# Nanobody design against hydrogenase maturation factor HypA

The target was hydrogenase maturation factor HypA from a Thorarchaeota archaeon.

Target sequence: MHEFSAACSIVDAALEGAKGHDIKRITSVNIDLGEFTFLIPEQLAFNFEIASQNTILEGAELKISPVKGRLLCSECGYEGEVEPDPDVPEQIAMFAPMKCPKCGSSATEITGGKEFVITNIEAEVAT

Starting nanobody, numbered sequentially: QVQLVESGGGLVQAGGSLRLSCAASGRGFIILIMGWFRQAPGKEREFVAAINWNDGSTYYADSVKGRFTISRDNAKNTVYLQMNSLKPEDTAVYYCAAVMLERRGLKFTAYDYWGQGTQVTVSS

Modelled complex:
């Protein structure tokens, strides 16, 4: 399940970010999650709980904020938000160029929503 | 850097079979999905088959259902396409494709990768 592999990568990134600080435990991790990653938020959070066991992240909350995709159309110049087509299977949508919502052209590029970012980590400092 | 290497194309008579392979090489990536596309002369590239890398779920274009089977070997980062009951209209360059998640610091990005293609020719 790619949610588990992604969750392990989030844990690794958070642990790397905690290096060189006197952190007792991490209490939450905030991420902005792009729609075109096709990672399922509930599955990602569940796998984060599993992947964080026996680390300073154990028991931490994974807070997920969805981010809409963005598209640039080279045919008509549209540049803006776009959503994945719910009728297109994920197995196709991850590869296919999206049609422009303004003119319908396939001459498009996804310019946002294929990424996610850890935006905040909350922690308790050792005392 | 990620590289996709296809093999197994060739010339075959109608009704015959071929098996395509595509291996992903490199490190520092998480495979999300792999699949196959094809492009016949004078036509747009079309979807053939894809497999979700974690749960193994598959999807096929209607034109190949029942004749083609996609499979994977997770240990070898390799996807396979078994093509049975081949028809002249299956003649095309077959491209391996993958979407992979890569990390830079606190940012994770999904990138598309494509192979150079392998020719499949089905004679009547």
């Amino acid at each position: 399940m790619h949610e588990f592999s992604a969750a392990c990568s989030i844990v690794d990134a958070a642990l790397e970010g905690a290096k060189g600080h006197d952190i007792k435990r991490i209490t939450s991790v905030n991420i902005d999650l792009g729609e075109f990653t096709f990672l399922i938020p509930e599955q990602l959070a569940f796998n984060f709980e599993i992947a964080s066991q026996n680390t300073i992240l154990e028991g931490a909350e994974l807070k997920i904020s969805p981010v809409k995709g963005r598209l640039l159309c080279s045919e008509c110049g549209y540049e803006g938000e776009v959503e994945p087509d719910p009728d297109v299977p994920e197995q196709i949508a991850m590869f296919a160029p999206m049609k422009c919502p303004k003119c319908g052209s396939s001459a498009t590029e996804i310019t946002g929503g294929k990424e996610f970012v850890i935006t905040n980590i909350e922690a308790e400092v050792a005392t | 850097q990620v590289q996709l290497v296809e093999s197994g194309g060739g010339l075959v008579q109608a009704g015959g079979s071929l098996r395509l392979s595509c291996a992903a090489s490199g490190r520092g990536f998480i495979i999300l999905i792999m699949g196959w596309f094809r492009q016949a002369p004078g036509k747009e590239r079309e979807f053939v088959a894809a497999i979700n890398w974690n749960d193994g779920s598959t999807y096929y274009a209607d034109s190949v259902k029942g004749r083609f089977t996609i499979s994977r070997d997770n240990a070898k980062n390799t996807v396979y396409l078994q093509m049975n009951s081949l028809k002249p209209e299956d003649t095309a360059v077959y491209y391996c494709a993958a979407v992979m998640l890569e990390r830079r610091g606190l940012k994770f990005t999904a990138y598309d990768y494509w192979g150079q293609g392998t020719q499949v020719t089905v004679s009547s």

All structures and effects on binding described here came from computation, not experiment.

## Lys107 to Ser, Phe108 to Glu

In the binder's CDR3, Lys107 lay against target Glu115 and Val117. Phe108 contacted target Ser9, Ile10, Phe116 and Ile118, and made a backbone hydrogen bond with Phe116. The mutant was predicted to fall far short of the reference, the best design so far and here the starting nanobody. No reliable pose emerged. A carboxylate probably suited this largely hydrophobic site poorly.

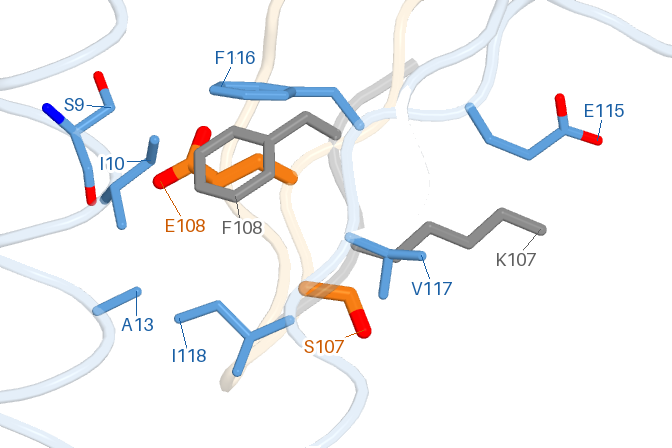
Binder Phe108 to Glu and Lys107 to Ser near target Phe116, Val117 and Ile118, with old side chains gray, new ones orange and target residues blue. Dashes in these pictures mark polar contacts in a single prediction; the discussion ignores those that don't recur across predictions.

## Leu101 to Phe, Phe108 to Thr

Binder Leu101 and Phe108 both rested on target Phe116. The prediction was a much worse binder, with no dependable placement. Threonine may have been too small to replace the ring at 108, though the change at 101 could also have contributed.

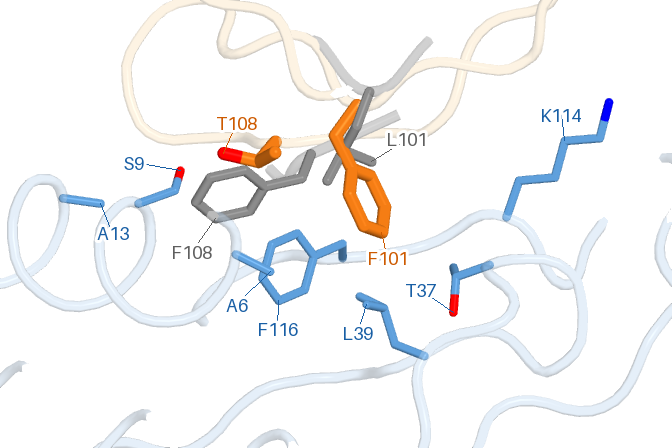
Binder Phe108 to Thr and Leu101 to Phe near target Ser9 and Phe116.

## Asn54 to Asp, Leu101 to Tyr

Binder Asn54, in CDR2, hydrogen-bonded to the backbone of target Met1 and His2, while Leu101 touched target Phe116. The computed binding call was a loss. Asp54 traded those bonds for one to target Ser5, and Tyr101 added target Thr37. Elsewhere, the backbone bond from binder Ala110 to target Lys114 disappeared, suggesting that CDR3 had shifted.

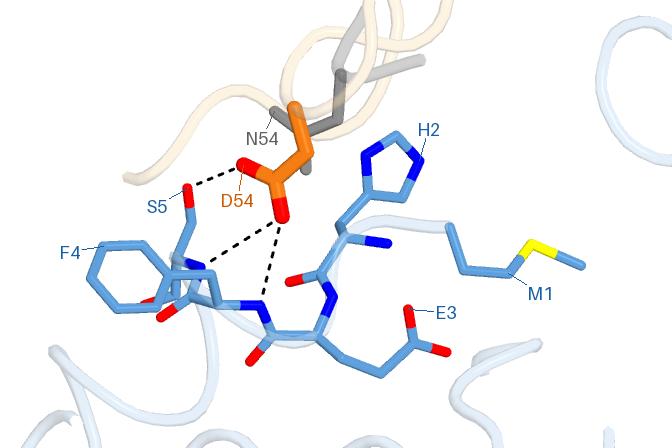
Binder Asn54 to Asp beside target Met1, His2 and Ser5.

## Asn54 to Gln, Leu101 to Ile

These changes also replaced the binder's contacts with the target's N-terminus and Phe116. Against the reference, the mutant was predicted to perform far worse, and its pose was uncertain. Both changes kept the chemistry, so added length at 54 or altered branching at 101 may have mattered.

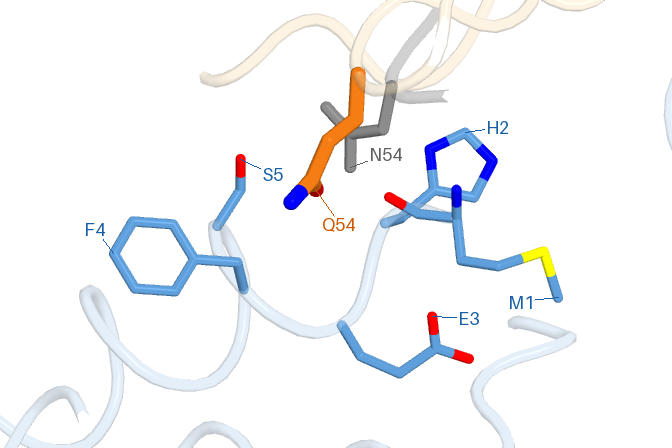
Binder Asn54 to Gln beside target Met1 and His2.

## Ala98 to Ile, Arg103 to Gly

Binder Ala98 only grazed target Phe95, and Arg103 leaned on target Ala13. The model indicated a much weaker binder and could not place it reliably. Isoleucine may have crowded the base of CDR3, or glycine may have loosened the loop.

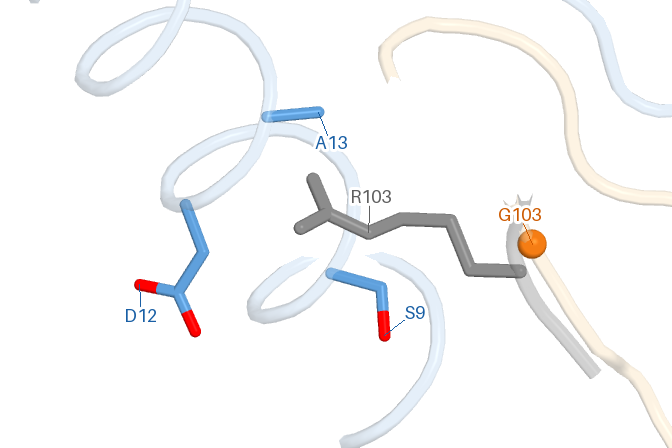
Binder Arg103 to Gly near target Asp12 and Ala13.

## Tyr59 to Leu, Phe108 to Leu

Binder Tyr59 covered target Pro89, Gln91 and Ile92, while Phe108 sat between target Ile10, Phe116 and Ile118. The predicted effect on binding was a large loss, without a trustworthy pose. Leucine kept both positions hydrophobic, so at least one of them probably needed a ring's size or shape.

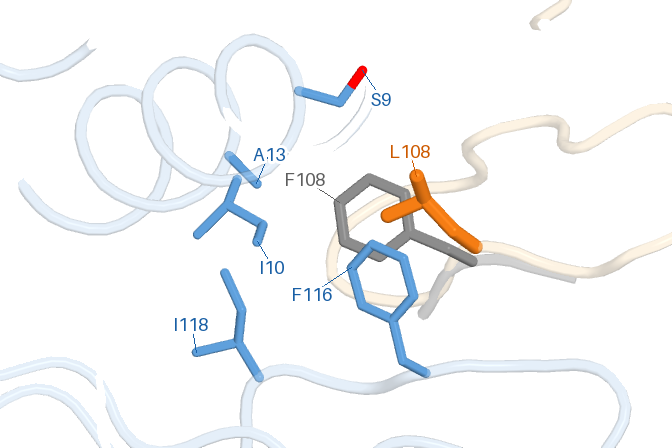
Binder Phe108 to Leu among target Ile10, Phe116 and Ile118.

## Asn52 to Gln, Asn54 to Gly, Tyr59 to Asn, Arg103 to Lys

Binder Asn52 brushed target His2 and Glu90, Asn54 bonded to the target's N-terminus, Tyr59 covered target Pro89, and Arg103 met target Ala13. The mutant underperformed the reference in the prediction. Gln52 hydrogen-bonded to target Glu90 and Lys103 retained Ala13, but Gly54 hardly reached the target and Asn59 lost Pro89. The new bond apparently did not offset the lost contacts.

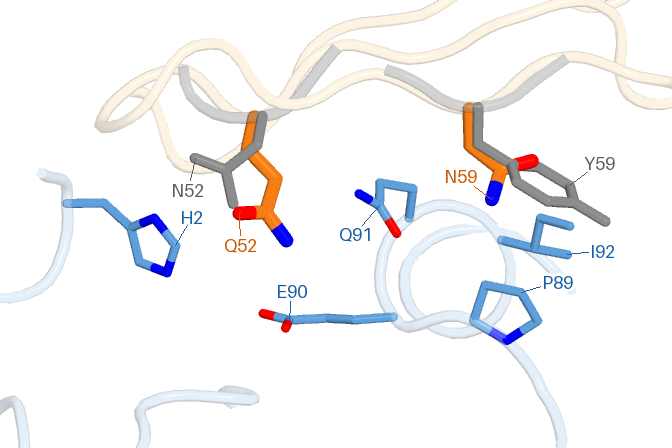
Binder Tyr59 to Asn and Asn52 to Gln beside target Pro89, Glu90 and Gln91.

## Asn54 to Lys, Ala98 to Pro

Binder Asn54 engaged target Met1 and His2, and Ala98 lay at the edge of target Phe95. Binding was expected to be much poorer, and no convincing pose was found. Lysine may have been too long for its site, or proline may have distorted the strand entering CDR3.

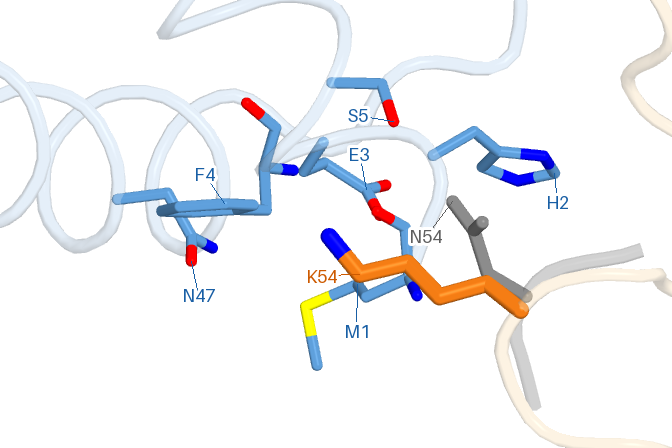
Binder Asn54 to Lys near target Met1 and His2, with the mutant laid onto the reference's pose.

## Leu32 to Phe, Ala110 to Leu

Binder Leu32, in CDR1, touched target His2 and Met94, and Ala110 made a backbone bond with target Lys114. The computed call was a gain, and this mutant became the reference. Phe32 kept its neighbours, added target Leu39 and formed a backbone hydrogen bond to His2. Leu110 kept its bond and reached target Thr37, although binder Phe108 lost target Ile10. The larger nonpolar side chains probably filled spare room together.

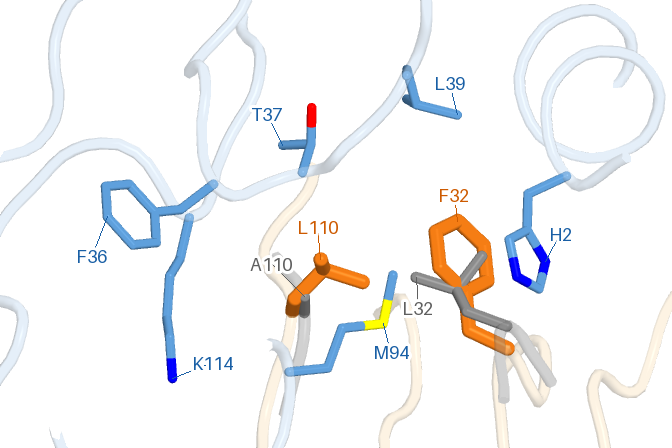
Binder Leu32 to Phe and Ala110 to Leu among target His2, Thr37, Leu39 and Met94.

## Gly35 to Arg, Asn52 to Tyr

Binder Gly35 was just within reach of target Phe95, and Asn52 now hydrogen-bonded to target His2. The mutant's predicted standing was far below the reference. Arg35 met Phe95, while Tyr52 touched His2 and target Gln91 without a hydrogen bond. Binder Phe47 lost target Ile92 and Ala50 lost Gln91, suggesting that the added bulk pushed this target helix away.

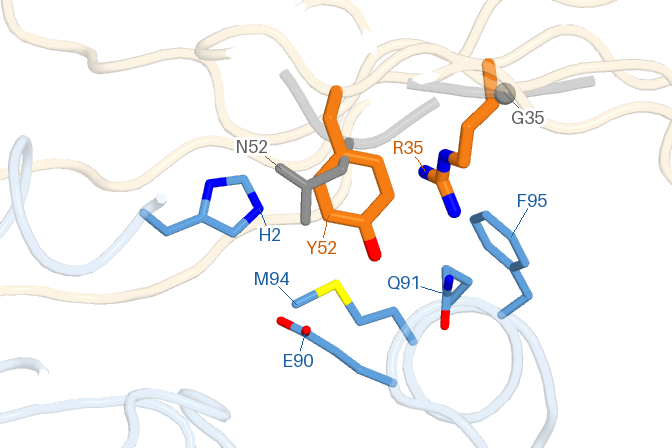
Binder Asn52 to Tyr and Gly35 to Arg near target His2, Gln91 and Phe95.

## Ile33 to Val, Val99 to Ala, Leu106 to Phe, Lys107 to Arg

Binder Ile33 and Val99 both touched target Met94 and Phe95, with Ile33 also reaching Glu90 and Gln91. Leu106 contacted target Ile118, and Lys107 target Glu115 and Val117. The prediction was a better binder, and all four changes entered the reference.

Val33 and Ala99 retained Met94 and Phe95. Phe106 kept the backbone bond to Ile118 and spread onto target Ala13 and Ile121, while Arg107 formed a salt bridge with Glu115. Binder Leu110 also gained target Phe38 and Met94. Broader hydrophobic cover and charge pairing plausibly helped, but no change was tested alone.

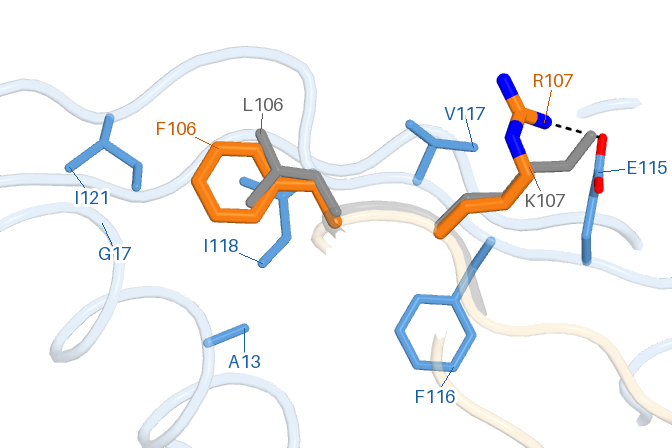
Binder Leu106 to Phe and Lys107 to Arg beside target Ala13, Glu115, Ile118 and Ile121.

## Phe32 to Tyr, Leu110 to Pro

Binder Phe32 contacted target His2, Leu39 and Met94. Leu110 touched target Thr37, Phe38 and Met94, and bonded to the backbone of target Lys114. The modelled result was a large loss of binding. Tyr32 hydrogen-bonded to the Thr37 backbone, but Pro110 merely touched Lys114, and the salt bridge from binder Arg107 vanished. Proline has no backbone NH, which probably helped unseat the loop.

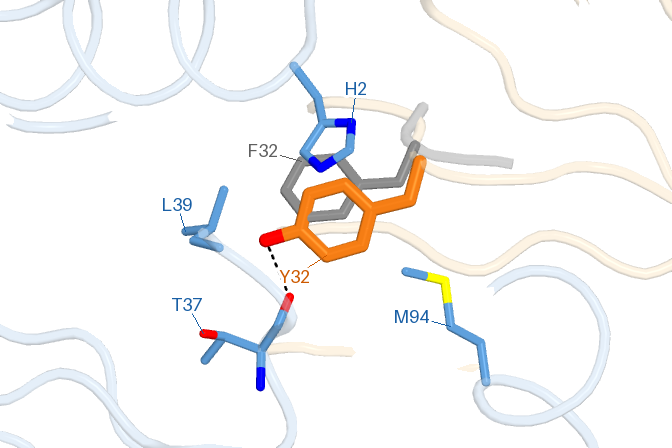
Binder Phe32 to Tyr among target His2, Thr37, Leu39 and Met94.

## Trp53 to Thr, Ala97 to Phe

Binder Trp53 skimmed target His2, and Ala97 sat against target Phe95. This mutant was computed to trail the reference badly. Thr53 gained a hydrogen bond to His2 and Phe97 still touched Phe95, but binder Trp114 lost Phe95 and Leu110 lost target Thr37 and Met94. The ring at 97 may have taken up room that the target needed.

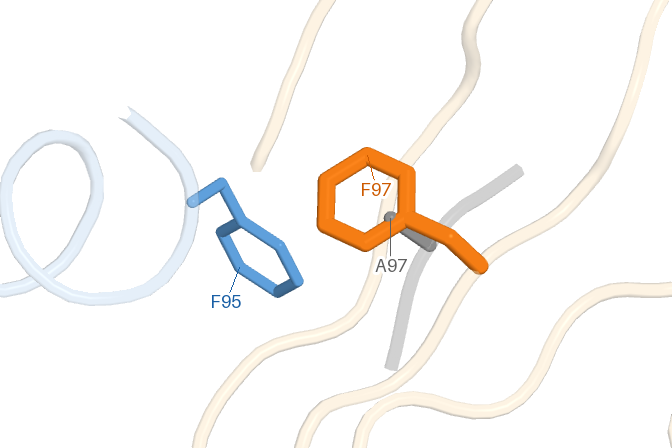
Binder Ala97 to Phe beside target Phe95.

## Tyr59 to Asp, Leu110 to Tyr

Binder Tyr59 covered target Pro89, Gln91 and Ile92, and Leu110 lay among target Thr37, Phe38 and Met94. The model pointed to a far poorer binder. Asp59 made only marginal contact. Tyr110 lost Thr37, Phe38 and the backbone bond to target Lys114, and binder Arg107 lost its salt bridge. Aspartate was probably too short and polar, and tyrosine too bulky.

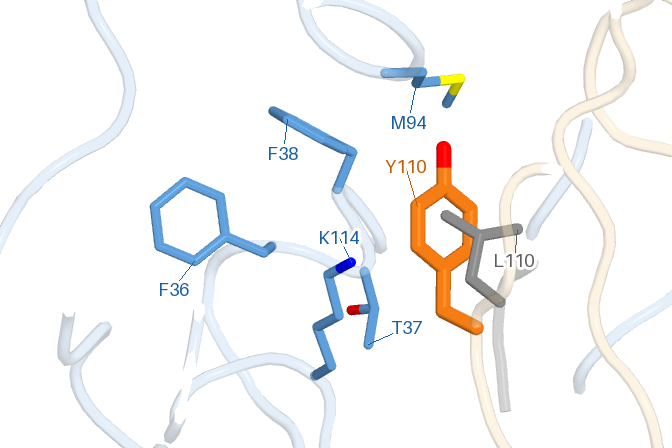
Binder Leu110 to Tyr near target Thr37, Phe38, Met94 and Lys114.

## Tyr59 to Asp, Phe106 to Leu

Binder Tyr59 rested on target Pro89, Gln91 and Ile92, and Phe106 spanned target Ala13, Ile118 and Ile121. The predicted call was a large loss, with no well-defined pose. Since earlier references had tolerated Leu106, Asp59 was the likelier cause.

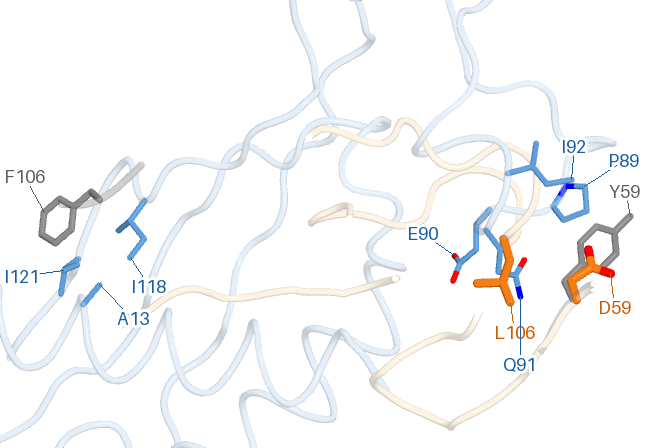
Binder Phe106 to Leu and Tyr59 to Asp near target Ile118 and Gln91, with the mutant laid onto the reference's pose.

## Phe32 to Tyr, Ala97 to Gly

Binder Phe32 met target His2, Leu39 and Met94, and Ala97 supported target Phe95. The mutant was expected to underperform the reference. Tyr32 again bonded to the backbone of target Thr37 but lost Leu39, Gly97 scarcely reached Phe95, and binder Leu110 lost Thr37 and Met94. The hydroxyl may have displaced Leu110, or the missing methyl may have loosened the packing.

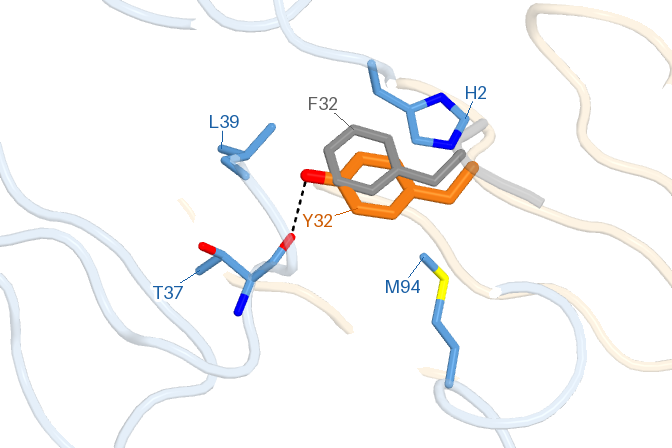
Binder Phe32 to Tyr near target Thr37 and Leu39.

## Asn52 to Asp, Asn54 to Ser

Binder Asn52 touched target His2 and Gln91, while Asn54 hydrogen-bonded to target Ser5 and the Met1 backbone. The model indicated a better binder, which became the reference. Asp52 hydrogen-bonded to His2 and Gln91, and binder Tyr59 gained a bond to Gln91. Ser54 simply touched Met1. This network apparently outweighed both the bonds lost at 54 and the like charge of nearby target Glu90.

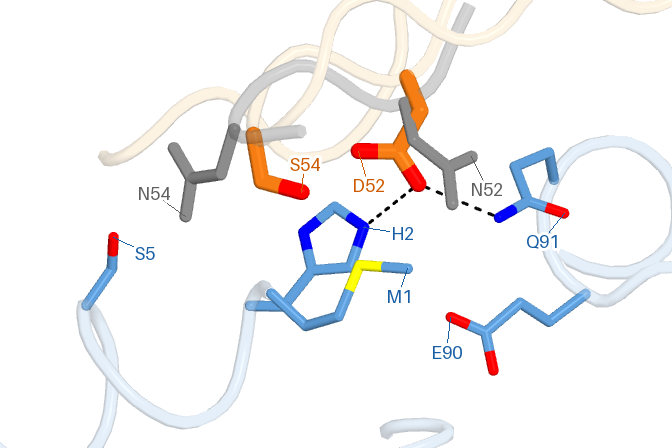
Binder Asn52 to Asp and Asn54 to Ser among target Met1, His2, Glu90 and Gln91.

## Ala50 to Arg, Asp52 to Tyr, Tyr59 to Ser, Phe106 to Tyr

Binder Ala50 lightly touched target Gln91, to which Asp52 and Tyr59 both hydrogen-bonded. Phe106 covered target Ala13, Ile118 and Ile121. The computed outcome was a large loss, and the pose was unreliable. The changes probably dismantled the network around Gln91, leaving the effect of Tyr106 unclear.

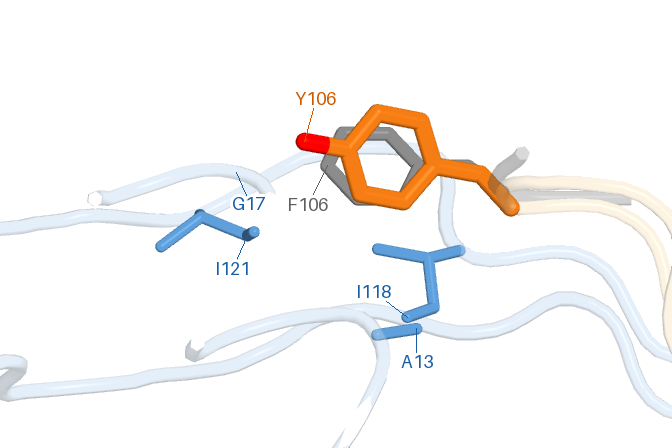
Binder Phe106 to Tyr near target Ala13, Ile118 and Ile121.

## The resulting design

The best design carried Leu32 to Phe, Ile33 to Val, Asn52 to Asp, Asn54 to Ser, Val99 to Ala, Leu106 to Phe, Lys107 to Arg and Ala110 to Leu. It was predicted to bind far better than the start, with a confidently modelled interface.

Final sequence: QVQLVESGGGLVQAGGSLRLSCAASGRGFIIFVMGWFRQAPGKEREFVAAIDWSDGSTYYADSVKGRFTISRDNAKNTVYLQMNSLKPEDTAVYYCAAAMLERRGFRFTLYDYWGQGTQVTVSS

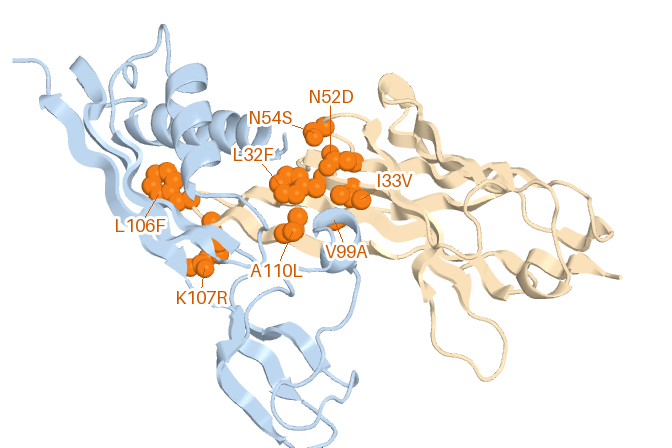
The final complex, with the target pale blue, the binder pale orange and side chains that differ from the start as orange spheres.

## What HypA wants from a binder

The predictions favored a CDR3 that ran along the target from Lys114 to Ile118, held by backbone bonds from binder positions 106, 108 and 110. Phenylalanine at 106 and 108 covered the hydrophobic surface around target Phe116 and Ile118, with Leu101 alongside. Binder Arg103, Arg107 and Asp112 paired with target Glu16, Glu115 and Lys114, respectively.

Around target Met94 and Phe95, the favored binder had Phe32 and Leu110, with compact residues at 33, 35, 97 and 99 that left room for Phe95 to meet framework Phe37 and Trp114. Near target His2 and Gln91, it had hydrogen-bonding Asp52 and Tyr59, and a short polar residue at 54.

The predictions disfavored mutants that replaced Phe108, Tyr59 or Leu101, added bulk at 35, 52, 54 or 97, put tyrosine at 32, or put proline or tyrosine at 110. Because changes always came in groups, these preferences remain inferences from combinations.